Q: The target is NADH pyrophosphatase from Acholeplasma hippikon.

Target sequence: MSVNTFNYCPICGSKLIKKEIGDEGKMAYCDTCNKPIFDMFNVTPIIMVINEFNEVCLLKQNYISKTFLVFISGYLKKYESVEEAIKREVFEETGLTVDKIEYHLSSFHEATQTLRLGFVAYVKKQAFHKSEKEVDEIYWFDLVEAEKYLNPNGFSTQIYLSYRKKTSNWNW

Starting minibinder: SDDDERRRRNERRVRELRRLLTAIAAEPSPENIRALDRYVFALAVDGDDDAPPELLRVQQLGSAVALTARQGGVSAEYIRRSLA

Folding the sequences together gives this model.
Amino acid sequence: MSVNTFNYCPICGSKLIKKEIGDEGKMAYCDTCNKPIFDMFNVTPIIMVINEFNEVCLLKQNYISKTFLVFISGYLKKYESVEEAIKREVFEETGLTVDKIEYHLSSFHEATQTLRLGFVAYVKKQAFHKSEKEVDEIYWFDLVEAEKYLNPNGFSTQIYLSYRKKTSNWNW
Amino acid sequence: SDDDERRRRNERRVRELRRLLTAIAAEPSPENIRALDRYVFALAVDGDDDAPPELLRVQQLGSAVALTARQGGVSAEYIRRSLA
Repeated sequence: MSVNTFNYCPICGSKLIKKEIGDEGKMAYCDTCNKPIFDMFNVTPIIMVINEFNEVCLLKQNYISKTFLVFISGYLKKYESVEEAIKREVFEETGLTVDKIEYHLSSFHEATQTLRLGFVAYVKKQAFHKSEKEVDEIYWFDLVEAEKYLNPNGFSTQIYLSYRKKTSNWNW
Repeated sequence: SDDDERRRRNERRVRELRRLLTAIAAEPSPENIRALDRYVFALAVDGDDDAPPELLRVQQLGSAVALTARQGGVSAEYIRRSLA
């Protein structure tokens, strides 16, 4: 790994060494704790929610962005599938029930050591039941209008554009 | 310019990450760990796909600390040595 997340042992702070371990080659190892230190990363689905009227659900979440609106997102929990996580996150934040889920693309964000999984989730339009703890505002925007609220340099825009390309007869 | 705004935003992010990491090294409370975790999560969701070297290094340390804390705790010594 070109960027070693663990130059020092996260358990005790000792400098890690490289040690030959079985057929894995050289691994980061803590002599003080007497164990290998495995590299880790997060997994986060990021979910573009669309209703039957071709409207996109965007959230205002000030702790994530003060400038842009965002898609629904959250950490994957232990013991659940990605599909279960998507249904849970959409329901927890908006009260909407997911009918169908569609994978679009993924991207590993090296700076945060996070694998981002880009999905589209289809719902029927209903009144929002906003998570007051997690969400500041929720909106429906027309599909075409939604783009201008997203971070143009962000992964959410990549998901949006992937959806537009896949579902449009628009001249590419 | 957009480049100047990105530079200032990245400088604020470096300062904030260093502050959050230092706070955890001094007091690894659930509140301090949650604050770092939320900040790193926000950068994963809304951050730019590219980061200058200074921000990249501090973000990666922030992510490593957040991950380790969720797994059962993180050493203050690890944080101090990694920030040095």

A: All structures and outcomes here are model predictions, untested by experiment.

Q: The binder's loop residue Ala51 has no stable target contact. Is binding diminished in the Ala51→Pro variant?

A: No, it is predicted to be enhanced. Proline rests against target Ala111 and may also stiffen the loop. This variant becomes the parent sequence, the basis for further mutations and comparisons.

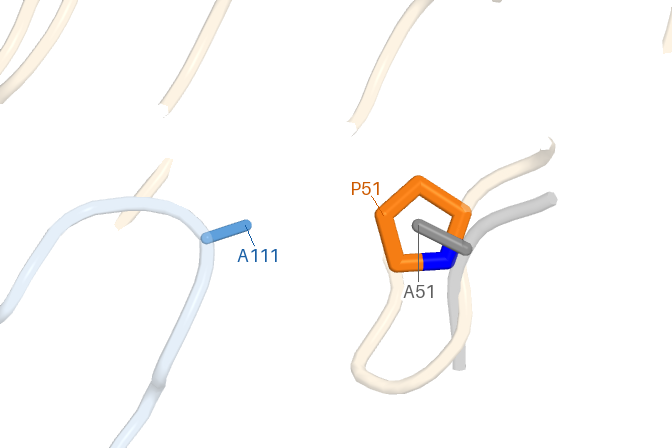
Ala51→Pro beside target Ala111, with the old side chain gray, the new one orange and the target residue blue. In every panel, a dashed line is a polar contact in that particular model; the description keeps to bonds found in a majority of the models.

Q: In binder helix 4, Arg81 lies against target Tyr8 and hydrogen-bonds to the Gly13 backbone. Assume Arg81→Tyr is introduced. Is binding predicted to drop?

A: Yes, it is predicted to drop, so arginine stays. Tyrosine still meets Tyr8, but the hydrogen bond goes, as does binder Glu77's contact with Gly13. That hold on the target loop probably matters.

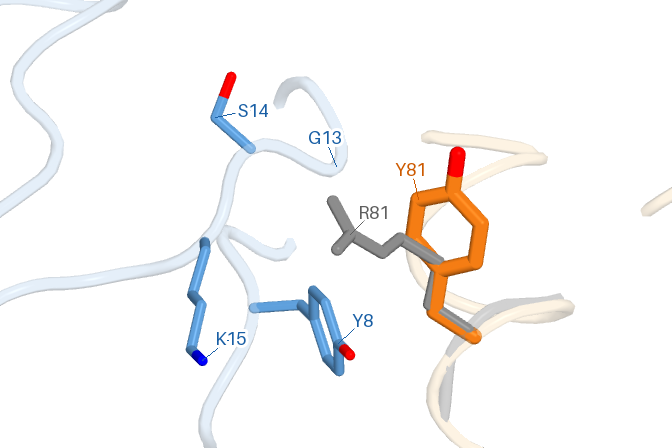
Arg81→Tyr with target Tyr8, Gly13, Ser14 and Lys15.

Q: Binder Val45, in helix 2, touches target Ile64, while loop residue Gly47 grazes target His109. After Val45→Asn/Gly47→Ala, does the binder attach better?

A: No, it is predicted to attach far less well, and neither mutation is kept. Asn45 hydrogen-bonds to target Ser73 but leaves Ile64, and Ala47 makes only glancing contacts. Binder Val40 loses target Thr112, and binder Ala44 its backbone bond to target Arg116. A polar amide may suit this greasy spot poorly, or the loop may need glycine's flexibility.

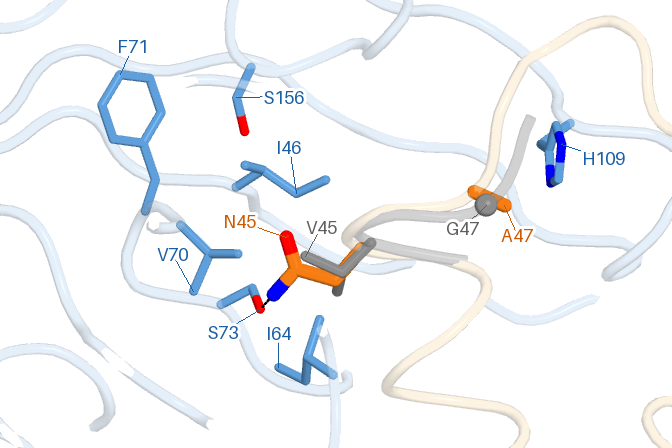
Val45→Asn/Gly47→Ala with target Ile64, Ser73, His109 and their neighbours.

Q: Binder Phe41, in helix 2, contacts target Thr44, Tyr63, Ser73, Gly74 and Tyr75. Binder Leu67, in helix 3, covers target Met40, Phe41 and Asn42. What's the verdict on Phe41→Met/Leu67→Gln?

A: Neutral. Predicted binding is about the same, so the parent sequence stands. Met41 gives up Tyr63 and Ser73 but gains a backbone hydrogen bond to Tyr75. Gln67 keeps leucine's partners and bonds to the backbone of target Phe41. Gains and losses may cancel.

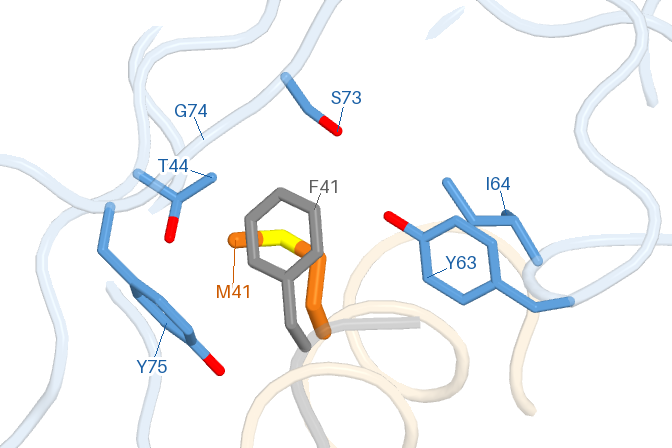
Phe41→Met among target Thr44, Tyr63, Ser73, Gly74 and Tyr75.

Q: Binder Asp46, in helix 2, touches target Ile64 and hydrogen-bonds to Ser65 and Asn151. Binder Ser82, in helix 4, brushes target Tyr8. Is binding diminished in the Asp46→Gln/Ser82→Gln variant?

A: Yes, modelled binding is diminished, and both are dropped. Gln46 reaches target Val70 and Gln82 settles against Tyr8, but the Ser65 hydrogen bond disappears. The shorter, charged aspartate may fit better, though its role isn't isolated.

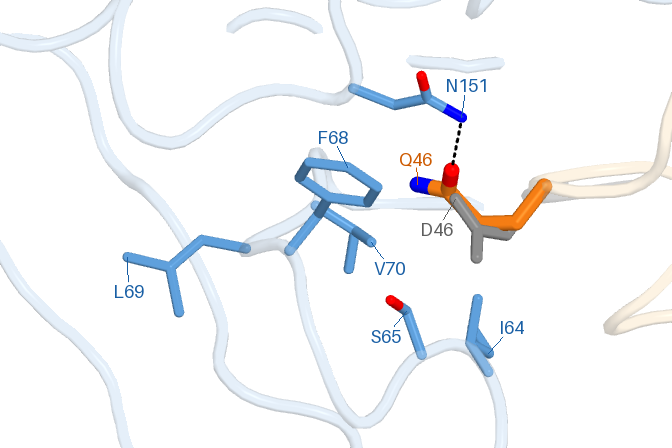
Asp46→Gln near target Ile64, Ser65, Val70 and Asn151.

Q: In binder helix 2, Arg34 forms a salt bridge with target Glu134, and Asp37 skims target Tyr75. Assuming Arg34→Tyr/Asp37→Glu, does binding drop?

A: Yes, it is predicted to drop, leaving the parent sequence unchanged. Neither new residue holds a contact, and binder Arg70 loses its hydrogen bond to target Asn42. Which change matters is unclear.

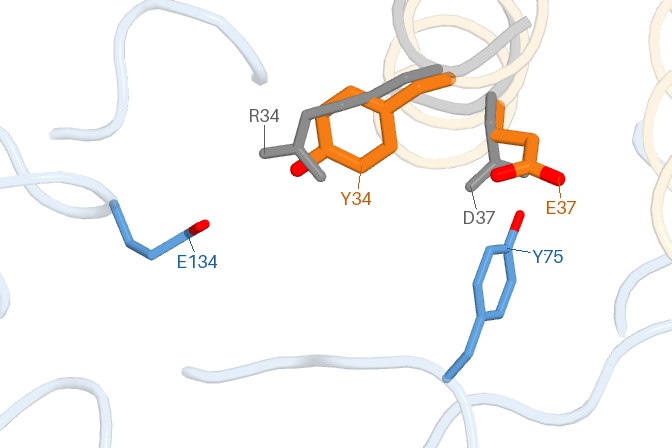
Arg34→Tyr/Asp37→Glu with target Tyr75 and Glu134.

Q: Tyr78, in binder helix 4, lies across target Phe6, Tyr8, Cys9 and Pro10. After Tyr78→Ala, does the binder attach better?

A: No, it is expected to attach less well, so tyrosine stays. Alanine reaches only Tyr8, and binder Arg34's salt bridge also goes. The broad ring is probably needed to cover this largely nonpolar patch.

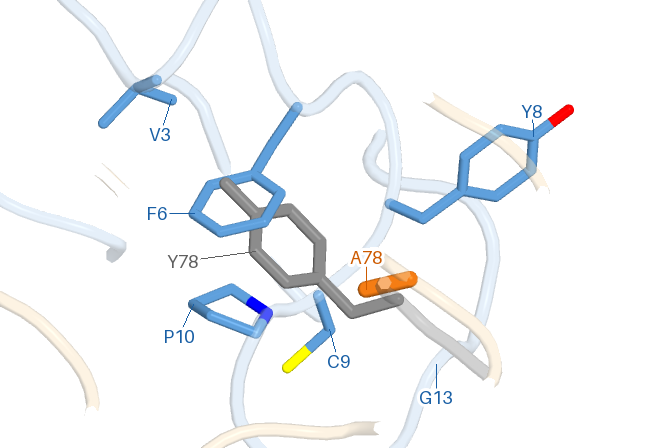
Tyr78→Ala facing target Phe6, Tyr8, Cys9 and Pro10.

Q: In binder helix 2, Ala42 sits against target Tyr63 and Ile64, while Leu43 hardly reaches target His109 and Thr112. What's the verdict on Ala42→Leu/Leu43→Arg?

A: Unfavourable, with weaker predicted binding, and neither is kept. Leu42 has the same partners, and Arg43 bonds to the Ile64 backbone. However, binder Asp46 loses its packing against target Ser65 and its bond to Asn151, and binder Arg34 loses its salt bridge. The added bulk may shift the helix.

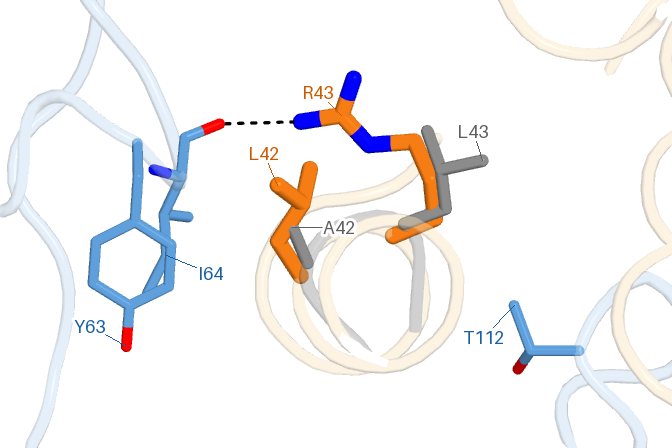
Ala42→Leu/Leu43→Arg with target Tyr63, Ile64 and Thr112.

Q: Binder loop residue Pro28 has no lasting target contact, and Arg34 pairs with target Glu134. Is binding diminished in the Pro28→Gln/Arg34→Asn variant?

A: No, predicted binding is enhanced, making this the parent sequence. Neither new residue steadily touches the target, and binder Gln71 leaves target Met40, so the contacts don't explain the gain. Arg34's salt bridge appears dispensable.

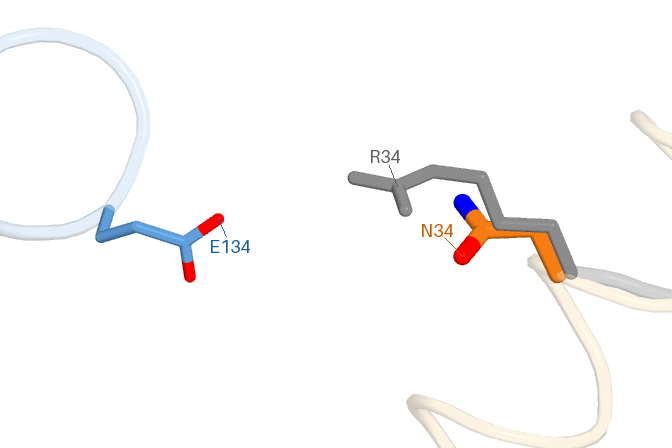
Arg34→Asn with target Glu134.

Q: Binder Phe41 spans target Thr44, Tyr63 and Ser73 through Tyr75, and binder Leu43 only grazes target His109 and Thr112. Assume Phe41→Leu/Leu43→Ala is introduced. Is binding predicted to drop?

A: No, it's predicted to rise, and both join the parent sequence. Leu41 retains Thr44, Gly74 and Tyr75 and adds a backbone bond to Tyr75. Ala43 remains marginal, and some contacts go, including binder Asp49's salt bridge with target Arg116. Methionine makes the same Tyr75 bond in a variant with no gain, so leucine's shape or reduced bulk at 43 may be what helps.

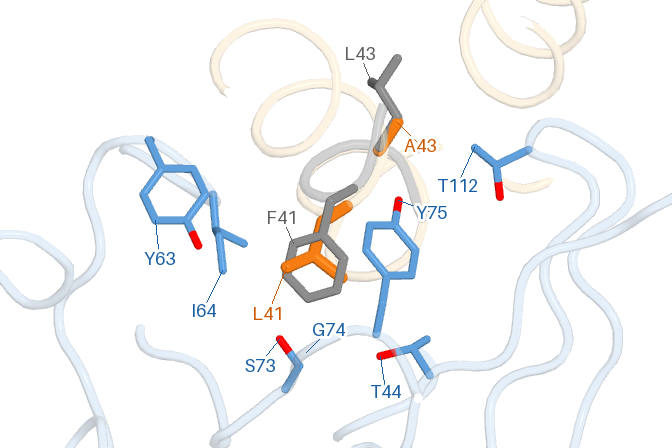
Phe41→Leu/Leu43→Ala with target Thr44, Tyr63, Gly74, Tyr75 and Thr112.

Q: Ser63, in binder helix 3, hydrogen-bonds to target Thr112's backbone, and binder loop residue Val74 brushes target Pro10. After Ser63→Asn/Val74→Leu, does the binder attach better?

A: No, it attaches less well in the model, and both are dropped. Asn63 keeps that bond and adds one to target Asn42, while Leu74 stays peripheral. Binder Thr68 loses Pro10, perhaps because a larger residue at 63 nudges the helix.

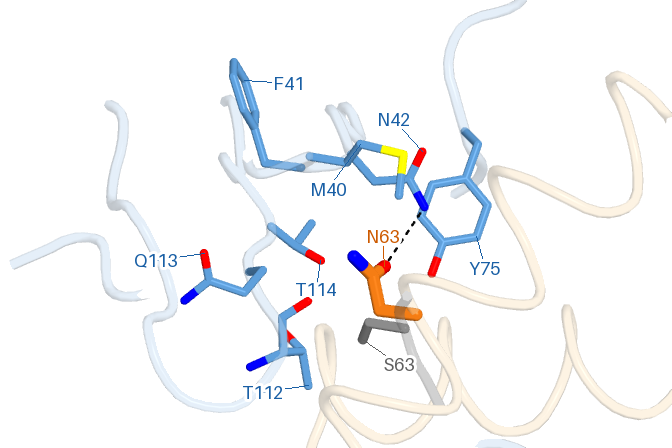
Ser63→Asn near target Asn42, Thr112 and Gln113.

Q: Binder Arg38, in helix 2, leans on target Tyr63 and now forms a salt bridge with Glu134. Binder Gln60, in helix 3, bonds to target Glu110's backbone. What's the verdict on Arg38→Tyr/Gln60→Tyr?

A: Unfavourable: computed binding weakens, so the parent sequence stands. Tyr38 keeps Tyr63 but trades the salt bridge for a hydrogen bond. Tyr60 exchanges Glu110 for target Val3, Phe6, Ala111 and Gln113. The wider contact may not repay the lost polar interactions.

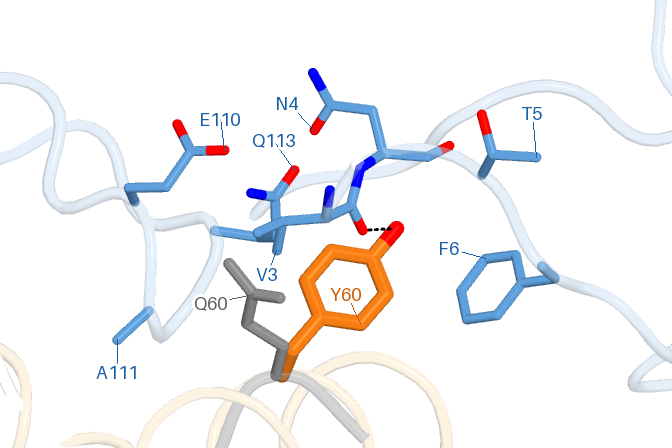
Gln60→Tyr with target Val3, Phe6, Glu110, Ala111 and Gln113.

Q: Binder Ser63 still bonds to target Thr112's backbone. Is binding diminished in the Ser63→Arg variant?

A: Yes, it is predicted to be diminished, so serine stays. Arginine abandons Thr112, bonds to target Met40's backbone and lies along target Phe41, Asn42 and Gln113. Binder Arg70 loses its bond to Asn42. Together with the asparagine variant, this suggests a site suited to something small.

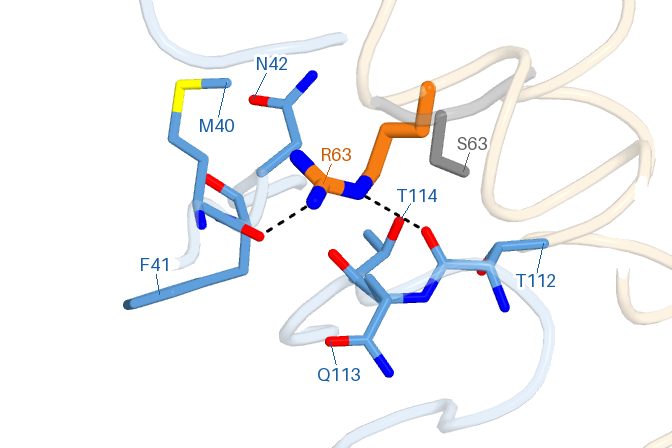
Ser63→Arg among target Met40, Phe41, Asn42, Thr112 and Gln113.

Q: Thr68, in binder helix 3, touches target Pro10. Assuming Thr68→Ile, does binding drop?

A: No, it's predicted to stay about level, and threonine is retained. Isoleucine adds target Phe6 and Met40, as suits a nonpolar side chain. The contacts don't explain why this brings no gain.

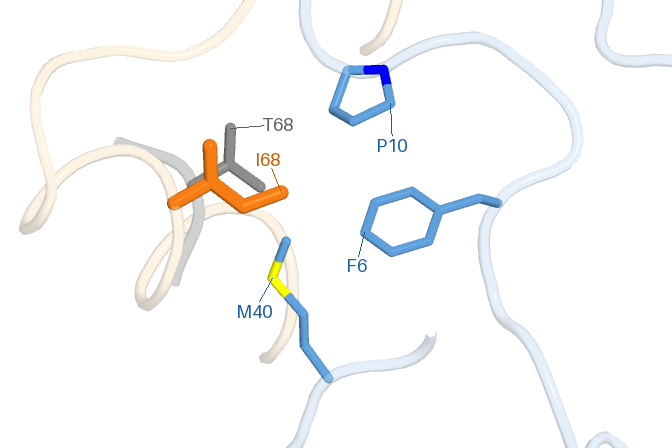
Thr68→Ile with target Phe6, Pro10 and Met40.

Q: Binder loop residue Asp49 now only skims target His109, Ala111 and Arg116, and Leu56, in binder helix 3, meets Ala111. After Asp49→His/Leu56→Val, does the binder attach better?

A: No, predicted attachment is about as before, and neither is adopted. His49 reaches target Asn153 and Val56 keeps Ala111, but binder Asp48 and Pro51 lose His109 and Ala111, respectively. The changes may offset each other.

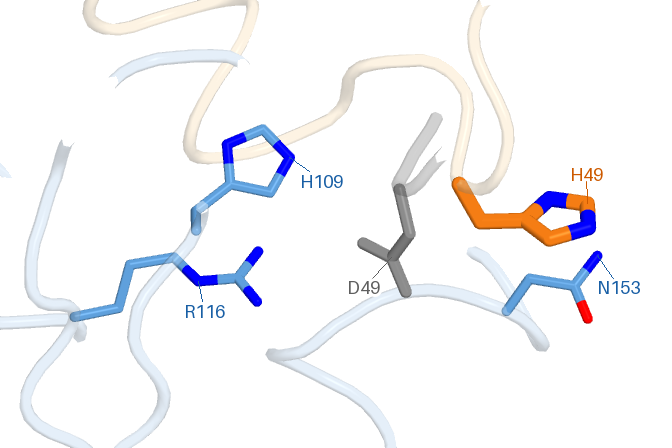
Asp49→His with target His109, Arg116 and Asn153.

Q: Which design is best overall?

A: The one carrying Pro28→Gln/Arg34→Asn/Phe41→Leu/Leu43→Ala/Ala51→Pro. It is predicted to bind far better than the start, and its interface is modelled with confidence.

Its sequence: SDDDERRRRNERRVRELRRLLTAIAAEQSPENINALDRYVLAAAVDGDDDPPPELLRVQQLGSAVALTARQGGVSAEYIRRSLA

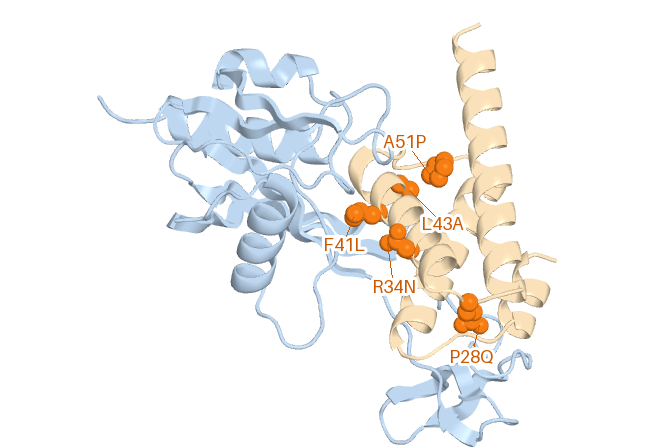
The final complex, with the target pale blue, the binder pale orange and the mutated side chains as orange spheres.

Q: What does this target want from a binder?

A: Along binder helix 2, the predictions favour modest nonpolar side chains: Leu41 against target Thr44, Gly74 and Tyr75, accompanied by Ala43, and Ala42 and Val45 against target Ile64. Charged binder residues flank them, with Arg38 pairing with target Glu134 and Asp46 bonding to target Ser65 and Asn151.

Further along, they favour Pro51 on target Ala111, an aromatic Tyr78 over target Phe6 and Pro10, and hydrogen bonds to the target backbone from Gln60, a small Ser63 and Arg81. Binder positions 49, 56, 67 and 68 appear more tolerant.

They argue against enlarging binder position 63, trimming 78 or putting tyrosine at 81. Polarity at 45 and added bulk at 42, 43 or 47 also look risky, though that evidence comes from paired mutations. Extra contacts alone are a poor guide to predicted binding.